# Side-chain edits in a minibinder against a Ruegeria helix-turn-helix transcriptional regulator

The surface covered by the binder combined hydrophobic side chains on the target's helices, glycine-containing loops with accessible backbone, and a polar patch of serine, threonine and arginine. The target was a helix-turn-helix transcriptional regulator from Ruegeria, possibly a single domain of it.

Target sequence: MTEITHMKQPVLAAAGGMVERDVLYSTQDLAAILGVSPRTVERWRQDGRGPKVTRLYQNAPPKYRGLHILEALEASAER

Starting binder, 74 residues: SSAAVIARLRRELESLMEAAERSGSPEAQEFLRIFRRFLRFREAFMPEDDEDEDDVEAFRRFIQRIASFVEAAQ

Folding the sequences together gives this model.
């Protein structure tokens, strides 16, 4: 542990063992990360809840950027 | 019922997390801090009536993943 990279990387690497900032995750991926069913993630999306959704083009399947997943986790921790 | 199974799994997870905290490993403690955020997020957004067999299985796999991280961090 003598890496001189960013101090934030060890914390994000621990969370990033499950979520990487620059990766696009599917509904199924997010469900696995959070320990819920894909149907539950779909319901969150219908209700306007959960992490910010990204669509690469009009009518594309929804994707979740790892950055936005991590932001949602931080927001829930403040409550 | 699914709710009863999830309640039992939650107690097992809390037991695992307490044991990991007692180990004193800095890596394990950092994982626990992050995993508590995941658990809080899950609990904040799970409606009472939506815990079905698929949710039980997903939660079981979540617990196994946490246990694996804790074991590897020791």
């Amino acid at each position: 542990m003598t890496e001189i990279t960013h101090m934030k990387q060890p914390v994000l690497a621990a969370a990033g063992g499950m979520v990487e900032r620059d990766v696009l995750y599917s509904t199924q991926d997010l469900a696995a990360i959070l320990g819920v069913s894909p149907r539950t993630v779909e319901r969150w999306r219908q209700d306007g809840r959960g992490p910010k959704v990204t669509r690469l083009y009009q009518n594309a399947p929804p994707k979740y950027r790892g950055l936005h997943i991590l932001e949602a986790l931080e927001a829930s921790a403040e409550r | 019922s699914s709710a009863a199974v999830i309640a039992r799994l939650r107690r097992e997870l809390e037991s695992l997390m307490e044991a990991a905290e007692r180990s004193g490993s800095p890596e394990a403690q950092e994982f626990l801090r992050i995993f508590r955020r995941f658990l809080r997020f899950r609990e904040a957004f799970m409606p009472e009536d939506d815990e079905d067999e698929d949710d039980v299985e997903a939660f079981r796999r979540f617990i196994q993943r946490i246990a694996s991280f804790v074991e590897a961090a020791q």

The binder met this surface through helices 2 and 3 and the loop between them. Each step made one edit to the incumbent, the best design so far. All structures were predicted by computer, and all outcomes came from scoring their interfaces rather than from measurement.

## 1. p.Asp54Leu

Leucine replaced Asp54 of binder helix 3, which only grazed target Ser37. The variant was inferior by the score and could not be placed confidently on the target. Removing a negative charge near the polar patch may have been unfavorable.

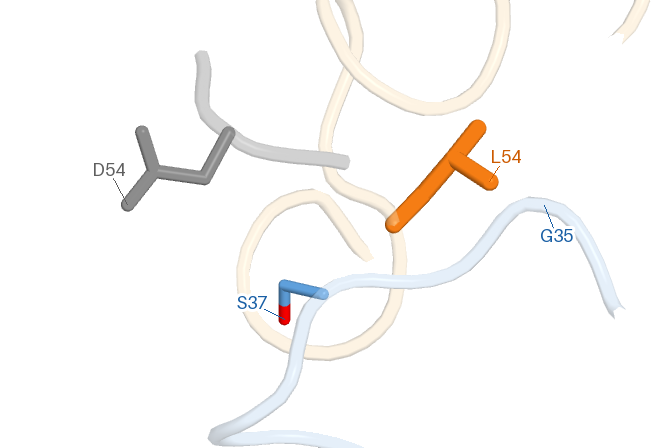
The p.Asp54Leu variant laid onto the earlier pose, with the old side chain in gray, the new in orange, and target Gly35 and Ser37 in blue. Each close-up shows one of several predicted models, with close polar atoms joined by dashes; the text goes by what most predictions agree on, which may be fewer bonds.

## 2. p.Arg42Tyr

Arg42 of binder helix 2, which hydrogen-bonded to the backbone of target Gly35 and lay against Val36, became tyrosine. The score rated this inferior. No reliable pose emerged, suggesting that a rigid ring fitted poorly against this target loop.

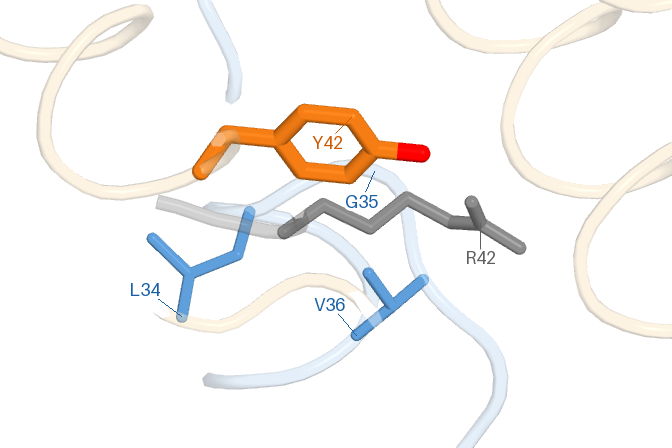
Edit p.Arg42Tyr beside target Leu34, Gly35 and Val36.

## 3. p.Phe31Arg

Arginine replaced Phe31, a binder helix 2 residue with no consistent target contact. The variant was superior by the score and became the incumbent. Arg31 had no consistent partner either, so the contacts did not explain the gain.

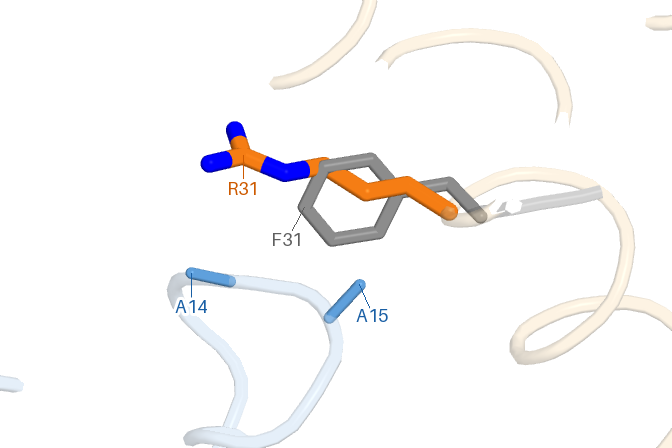
Edit p.Phe31Arg with target Ala14 and Ala15.

## 4. p.Arg42Asn

Binder Arg42, still touching the target's Gly35 backbone and Val36, was shortened to asparagine. By the score, the result was inferior. Asn42 hydrogen-bonded to the backbone of target Leu34 and Gly35 but left Val36. Binder Pro47 displaced Met46 at target Thr40, while binder Phe45 and Arg65 lost target Gly50 and Ala32, respectively. In this design, the losses may have outweighed the gains.

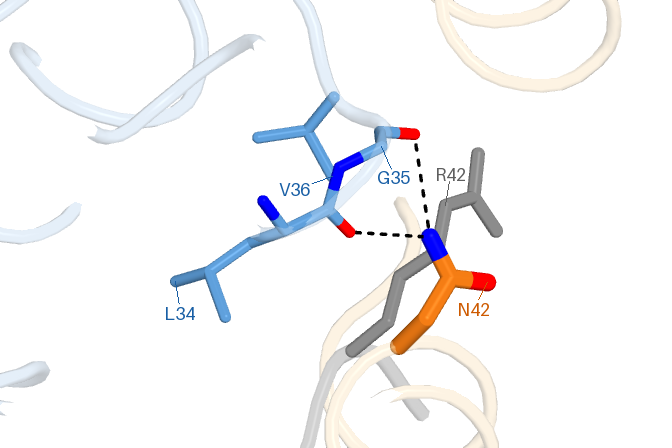
Edit p.Arg42Asn beside target Leu34, Gly35 and Val36.

## 5. p.Ile34Ser

Ile34 of binder helix 2, resting against target Ala15, became serine. This proved superior by the score and was carried forward. Ser34 sat against target Gly17 and hydrogen-bonded to its backbone. Binder Phe35 and Phe38 moved from target Met18 to Gly16 and Gly17, respectively, and binder Arg65 reached target Ala15. A small polar side chain probably let the glycine-rich stretch settle closer.

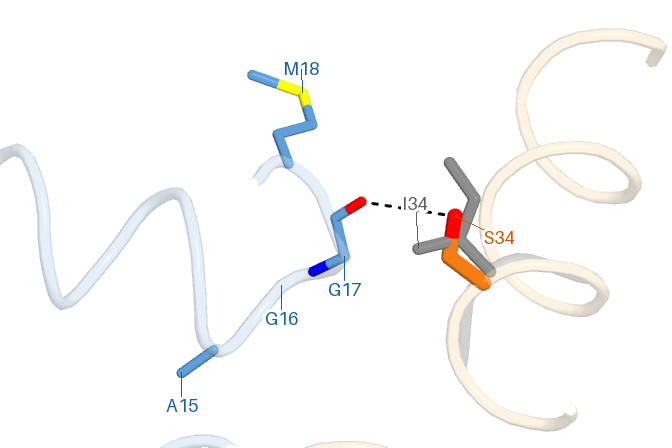
Edit p.Ile34Ser with target Ala15, Gly16, Gly17 and Met18.

## 6. p.Phe59Met

Methionine replaced Phe59 of binder helix 3, which made marginal contact with target Gly35. The variant scored as inferior to the incumbent. Met59 touched Gly35 just as lightly, leaving the cause unclear, although the ring may have supported the binder's own fold.

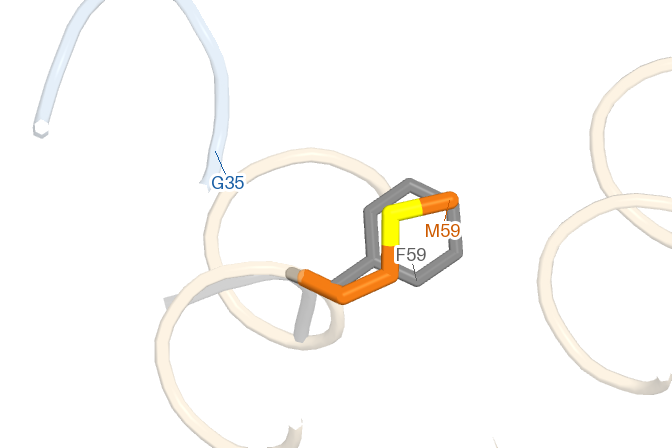
Edit p.Phe59Met near target Gly35.

## 7. p.Arg37Lys

Arg37 of binder helix 2, by then only brushing target Leu73 and Glu74, became lysine. The score was essentially unchanged, and the incumbent stayed. Lys37 lay against Glu74 and formed a salt bridge with it, a pairing that may have added little because water competes for charged groups.

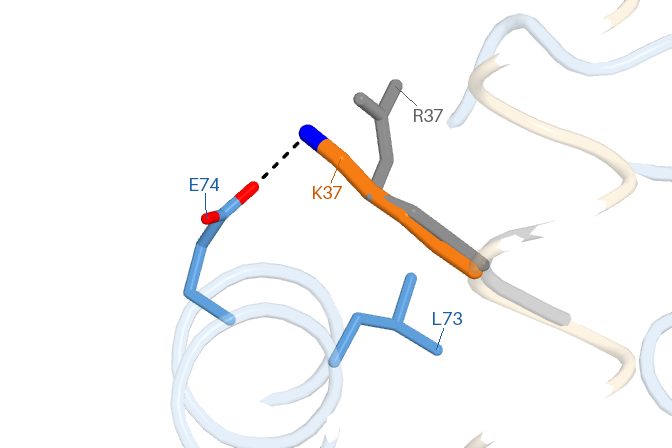
Edit p.Arg37Lys beside target Leu73 and Glu74.

## 8. p.Arg42Asn

Asparagine again replaced binder Arg42, the partner of target Gly35 and Val36, this time in the incumbent carrying Ser34. The two designs were comparable by the score, and arginine was retained. Asn42 again bonded to the backbone of target Leu34 and Gly35. Among other shifts, binder Phe38 gained target Ala14 and binder Phe62 gained target Ile33, whereas binder Phe41 lost target Pro51. The cost of asparagine apparently depended on the surrounding interface.

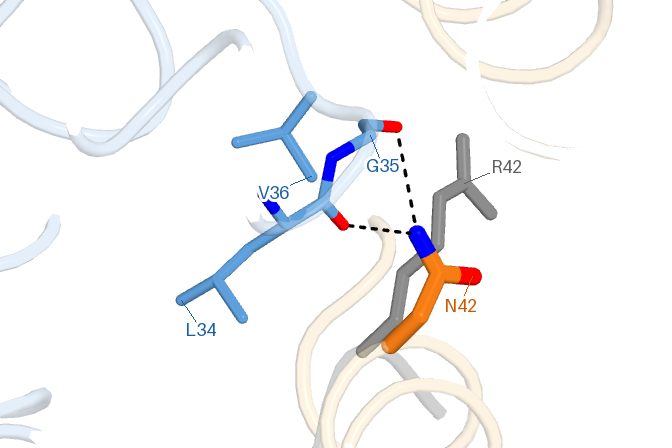
Edit p.Arg42Asn with target Leu34, Gly35 and Val36.

## 9. p.Asp55Ala

Alanine replaced Asp55 of binder helix 3, which hydrogen-bonded to the side chains of target Ser37 and Thr40 and to the Ser37 backbone. The variant was far inferior by the score. It had no dependable pose, probably because a methyl group could accept none of the hydrogen bonds that had anchored the carboxylate.

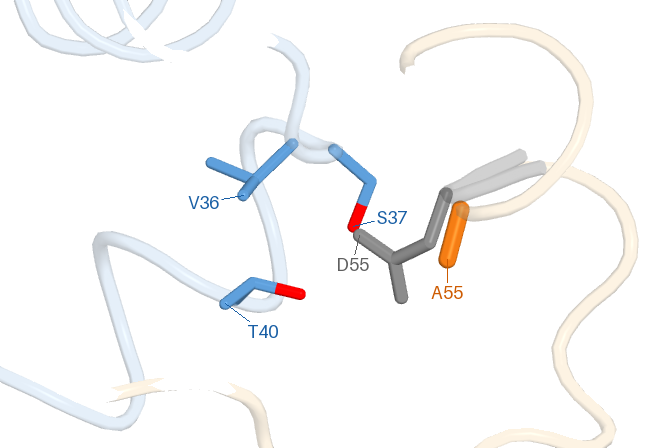
Edit p.Asp55Ala beside target Val36, Ser37 and Thr40.

## 10. p.Arg65His

Arg65 of binder helix 3, which touched target Ala15 and hydrogen-bonded to the Ala32 backbone, became histidine. An inferior score followed. His65 lay against target Ala14 and Ala15, and its lack of any hydrogen bond to the target backbone plausibly accounted for the decline.

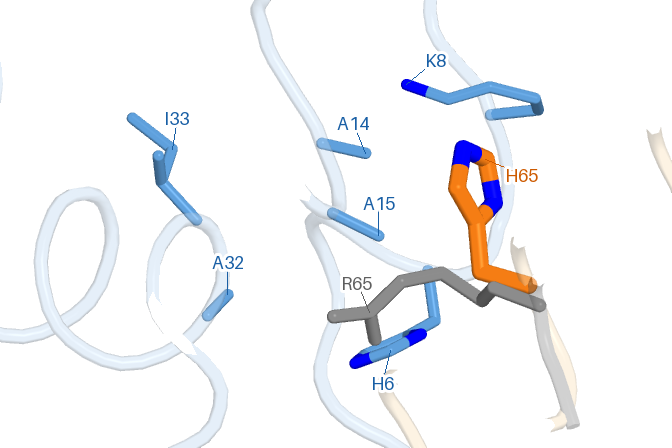
Edit p.Arg65His with target residues including Ala14, Ala15, Ala32 and Ile33.

## 11. p.Met46Leu

Leucine replaced Met46, a binder loop residue nestled against target Val36 and Thr40. Superior by the score, this variant became the incumbent. Leu46 kept both partners, and binder Arg42 added close packing with target Gly35. The branched, less flexible side chain may have seated the loop more firmly.

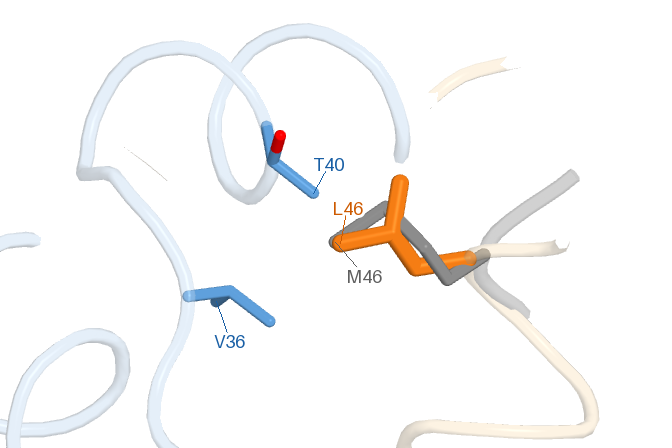
Edit p.Met46Leu beside target Val36 and Thr40.

## 12. p.Phe69Thr

Phe69 of binder helix 3, which by this stage had no persistent target contact, became threonine. The score marked the variant as greatly inferior. Thr69 skimmed target Ala15 and Gly16, while binder Arg31 lost a hydrogen bond to the Gly16 backbone and binder Ser34 lost its hold on target Gly17. The ring had probably acted indirectly, supporting the arrangement behind those bonds.

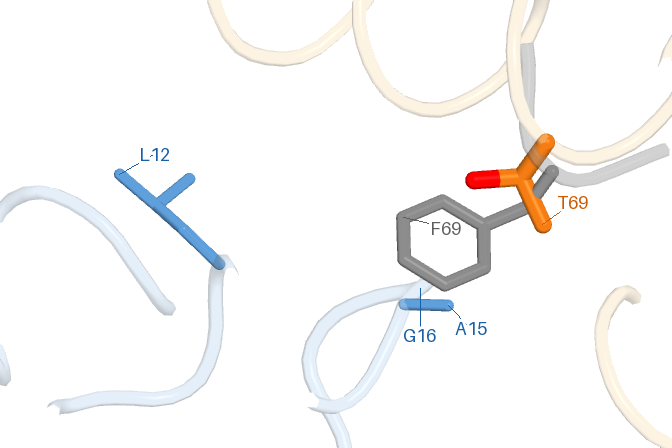
Edit p.Phe69Thr with target Leu12, Ala15 and Gly16.

## 13. p.Arg42Trp

Tryptophan replaced binder Arg42, which lay along target Gly35 and Val36 and bonded to the Gly35 backbone. This design was far inferior by the score. As with tyrosine, no trustworthy pose was found, consistent with a site unsuited to bulky rings.

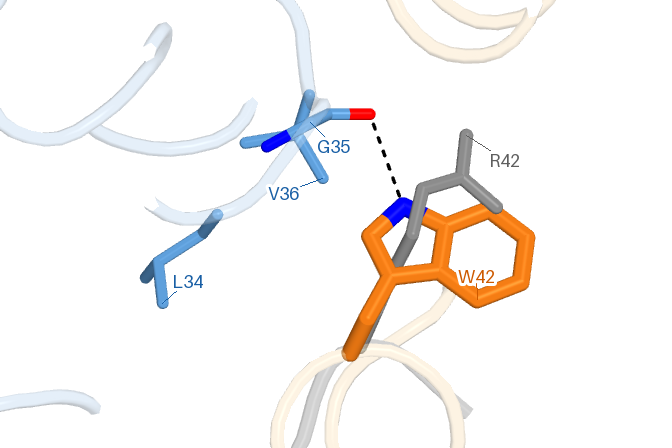
Edit p.Arg42Trp beside target Leu34, Gly35 and Val36.

## 14. p.Asp50Glu

Asp50 in the binder loop, in glancing contact with target Arg43, was lengthened to glutamate. The outcome was inferior by the score. Glu50 formed a salt bridge with Arg43 and also bonded to it through its own backbone, but binder Arg40 and Leu46 lost target Ala77 and Thr40, respectively. The new pairing may have pulled the binder away from more useful packing.

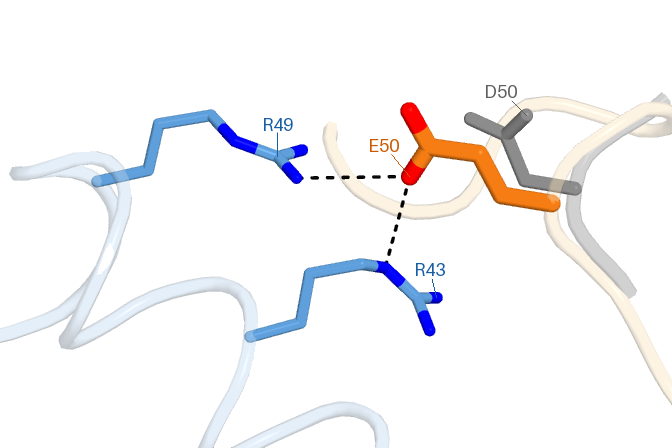
Edit p.Asp50Glu with target Arg43 and Arg49.

## 15. p.Phe38Lys

Lysine replaced Phe38 of binder helix 2, which contacted target Gly17, Val19, Ile33, Leu34 and Leu73. The variant scored about level with the incumbent and was not adopted. Lys38 kept the last three partners and hydrogen-bonded to the target's Ala14 backbone, while several contacts shifted elsewhere. Its long hydrocarbon stem and new bond may have compensated for the ring.

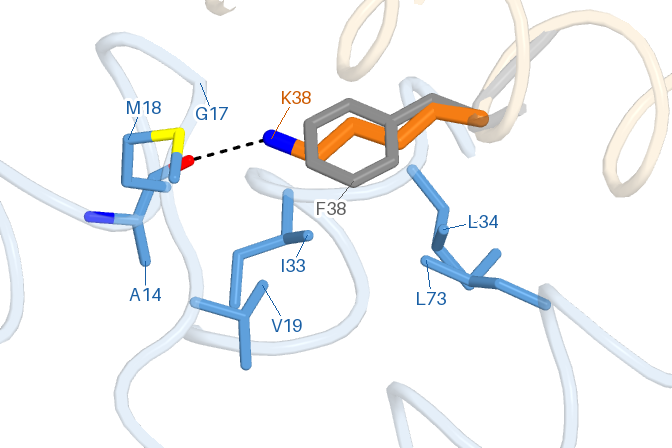
Edit p.Phe38Lys among target residues including Ala14, Ile33, Leu34 and Leu73.

## 16. p.Arg65Asn

Binder Arg65, then touching target Ala15 and bonded to the backbone of Ala32 and Ile33, became asparagine. The variant was neither superior nor inferior by the score, so the incumbent remained. Asn65 rested on Ala15 and hydrogen-bonded to its backbone. Unlike histidine, it offered a substitute backbone bond, which may have sufficed.

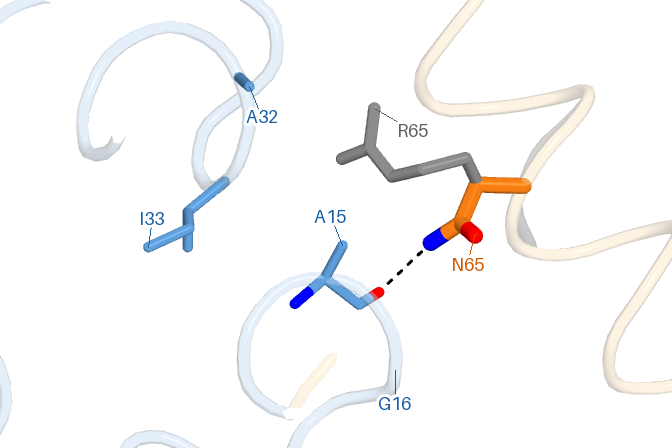
Edit p.Arg65Asn with target Ala15, Gly16, Ala32 and Ile33.

## Final design and the target's preferences

The best design carried p.Phe31Arg, p.Ile34Ser and p.Met46Leu. It was far superior to the starting binder by the score, and its interface was predicted with confidence.

Final binder: SSAAVIARLRRELESLMEAAERSGSPEAQERLRSFRRFLRFREAFLPEDDEDEDDVEAFRRFIQRIASFVEAAQ

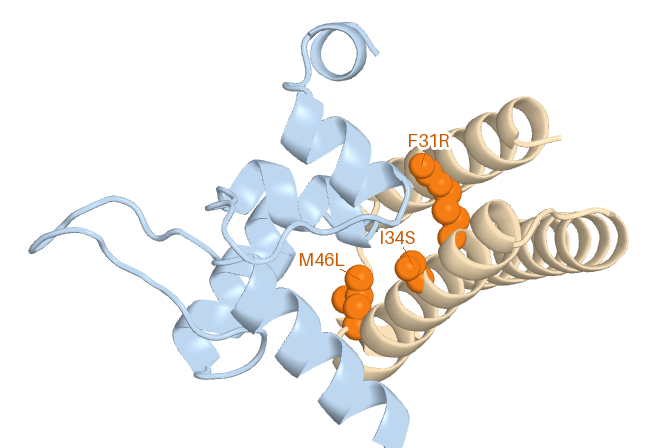
The final complex, with the target in pale blue, the binder in pale orange and the side chains that differ from the start as orange spheres.

The predictions favored a hydrophobic center flanked by hydrogen bonds. Binder Phe41, Phe45 and Phe62 together covered target Ile33, Leu34, Trp44 and Leu73, although none was edited. Leucine was preferred to methionine at binder position 46, against target Val36 and Thr40, and position 38 accepted phenylalanine or lysine.

Among polar binder residues, the predictions favored aspartate at 55 for target Ser37 and Thr40, aspartate at 54 near target Arg39, and side chains that bonded to the target backbone: arginine at 31 and 42, a small serine at 34, and arginine or asparagine at 65. They disfavored aromatic rings at binder position 42, histidine at 65, glutamate at 50 despite its added salt bridge, and the replacements tried for Phe59 and Phe69, even though those rings made little direct contact with the target.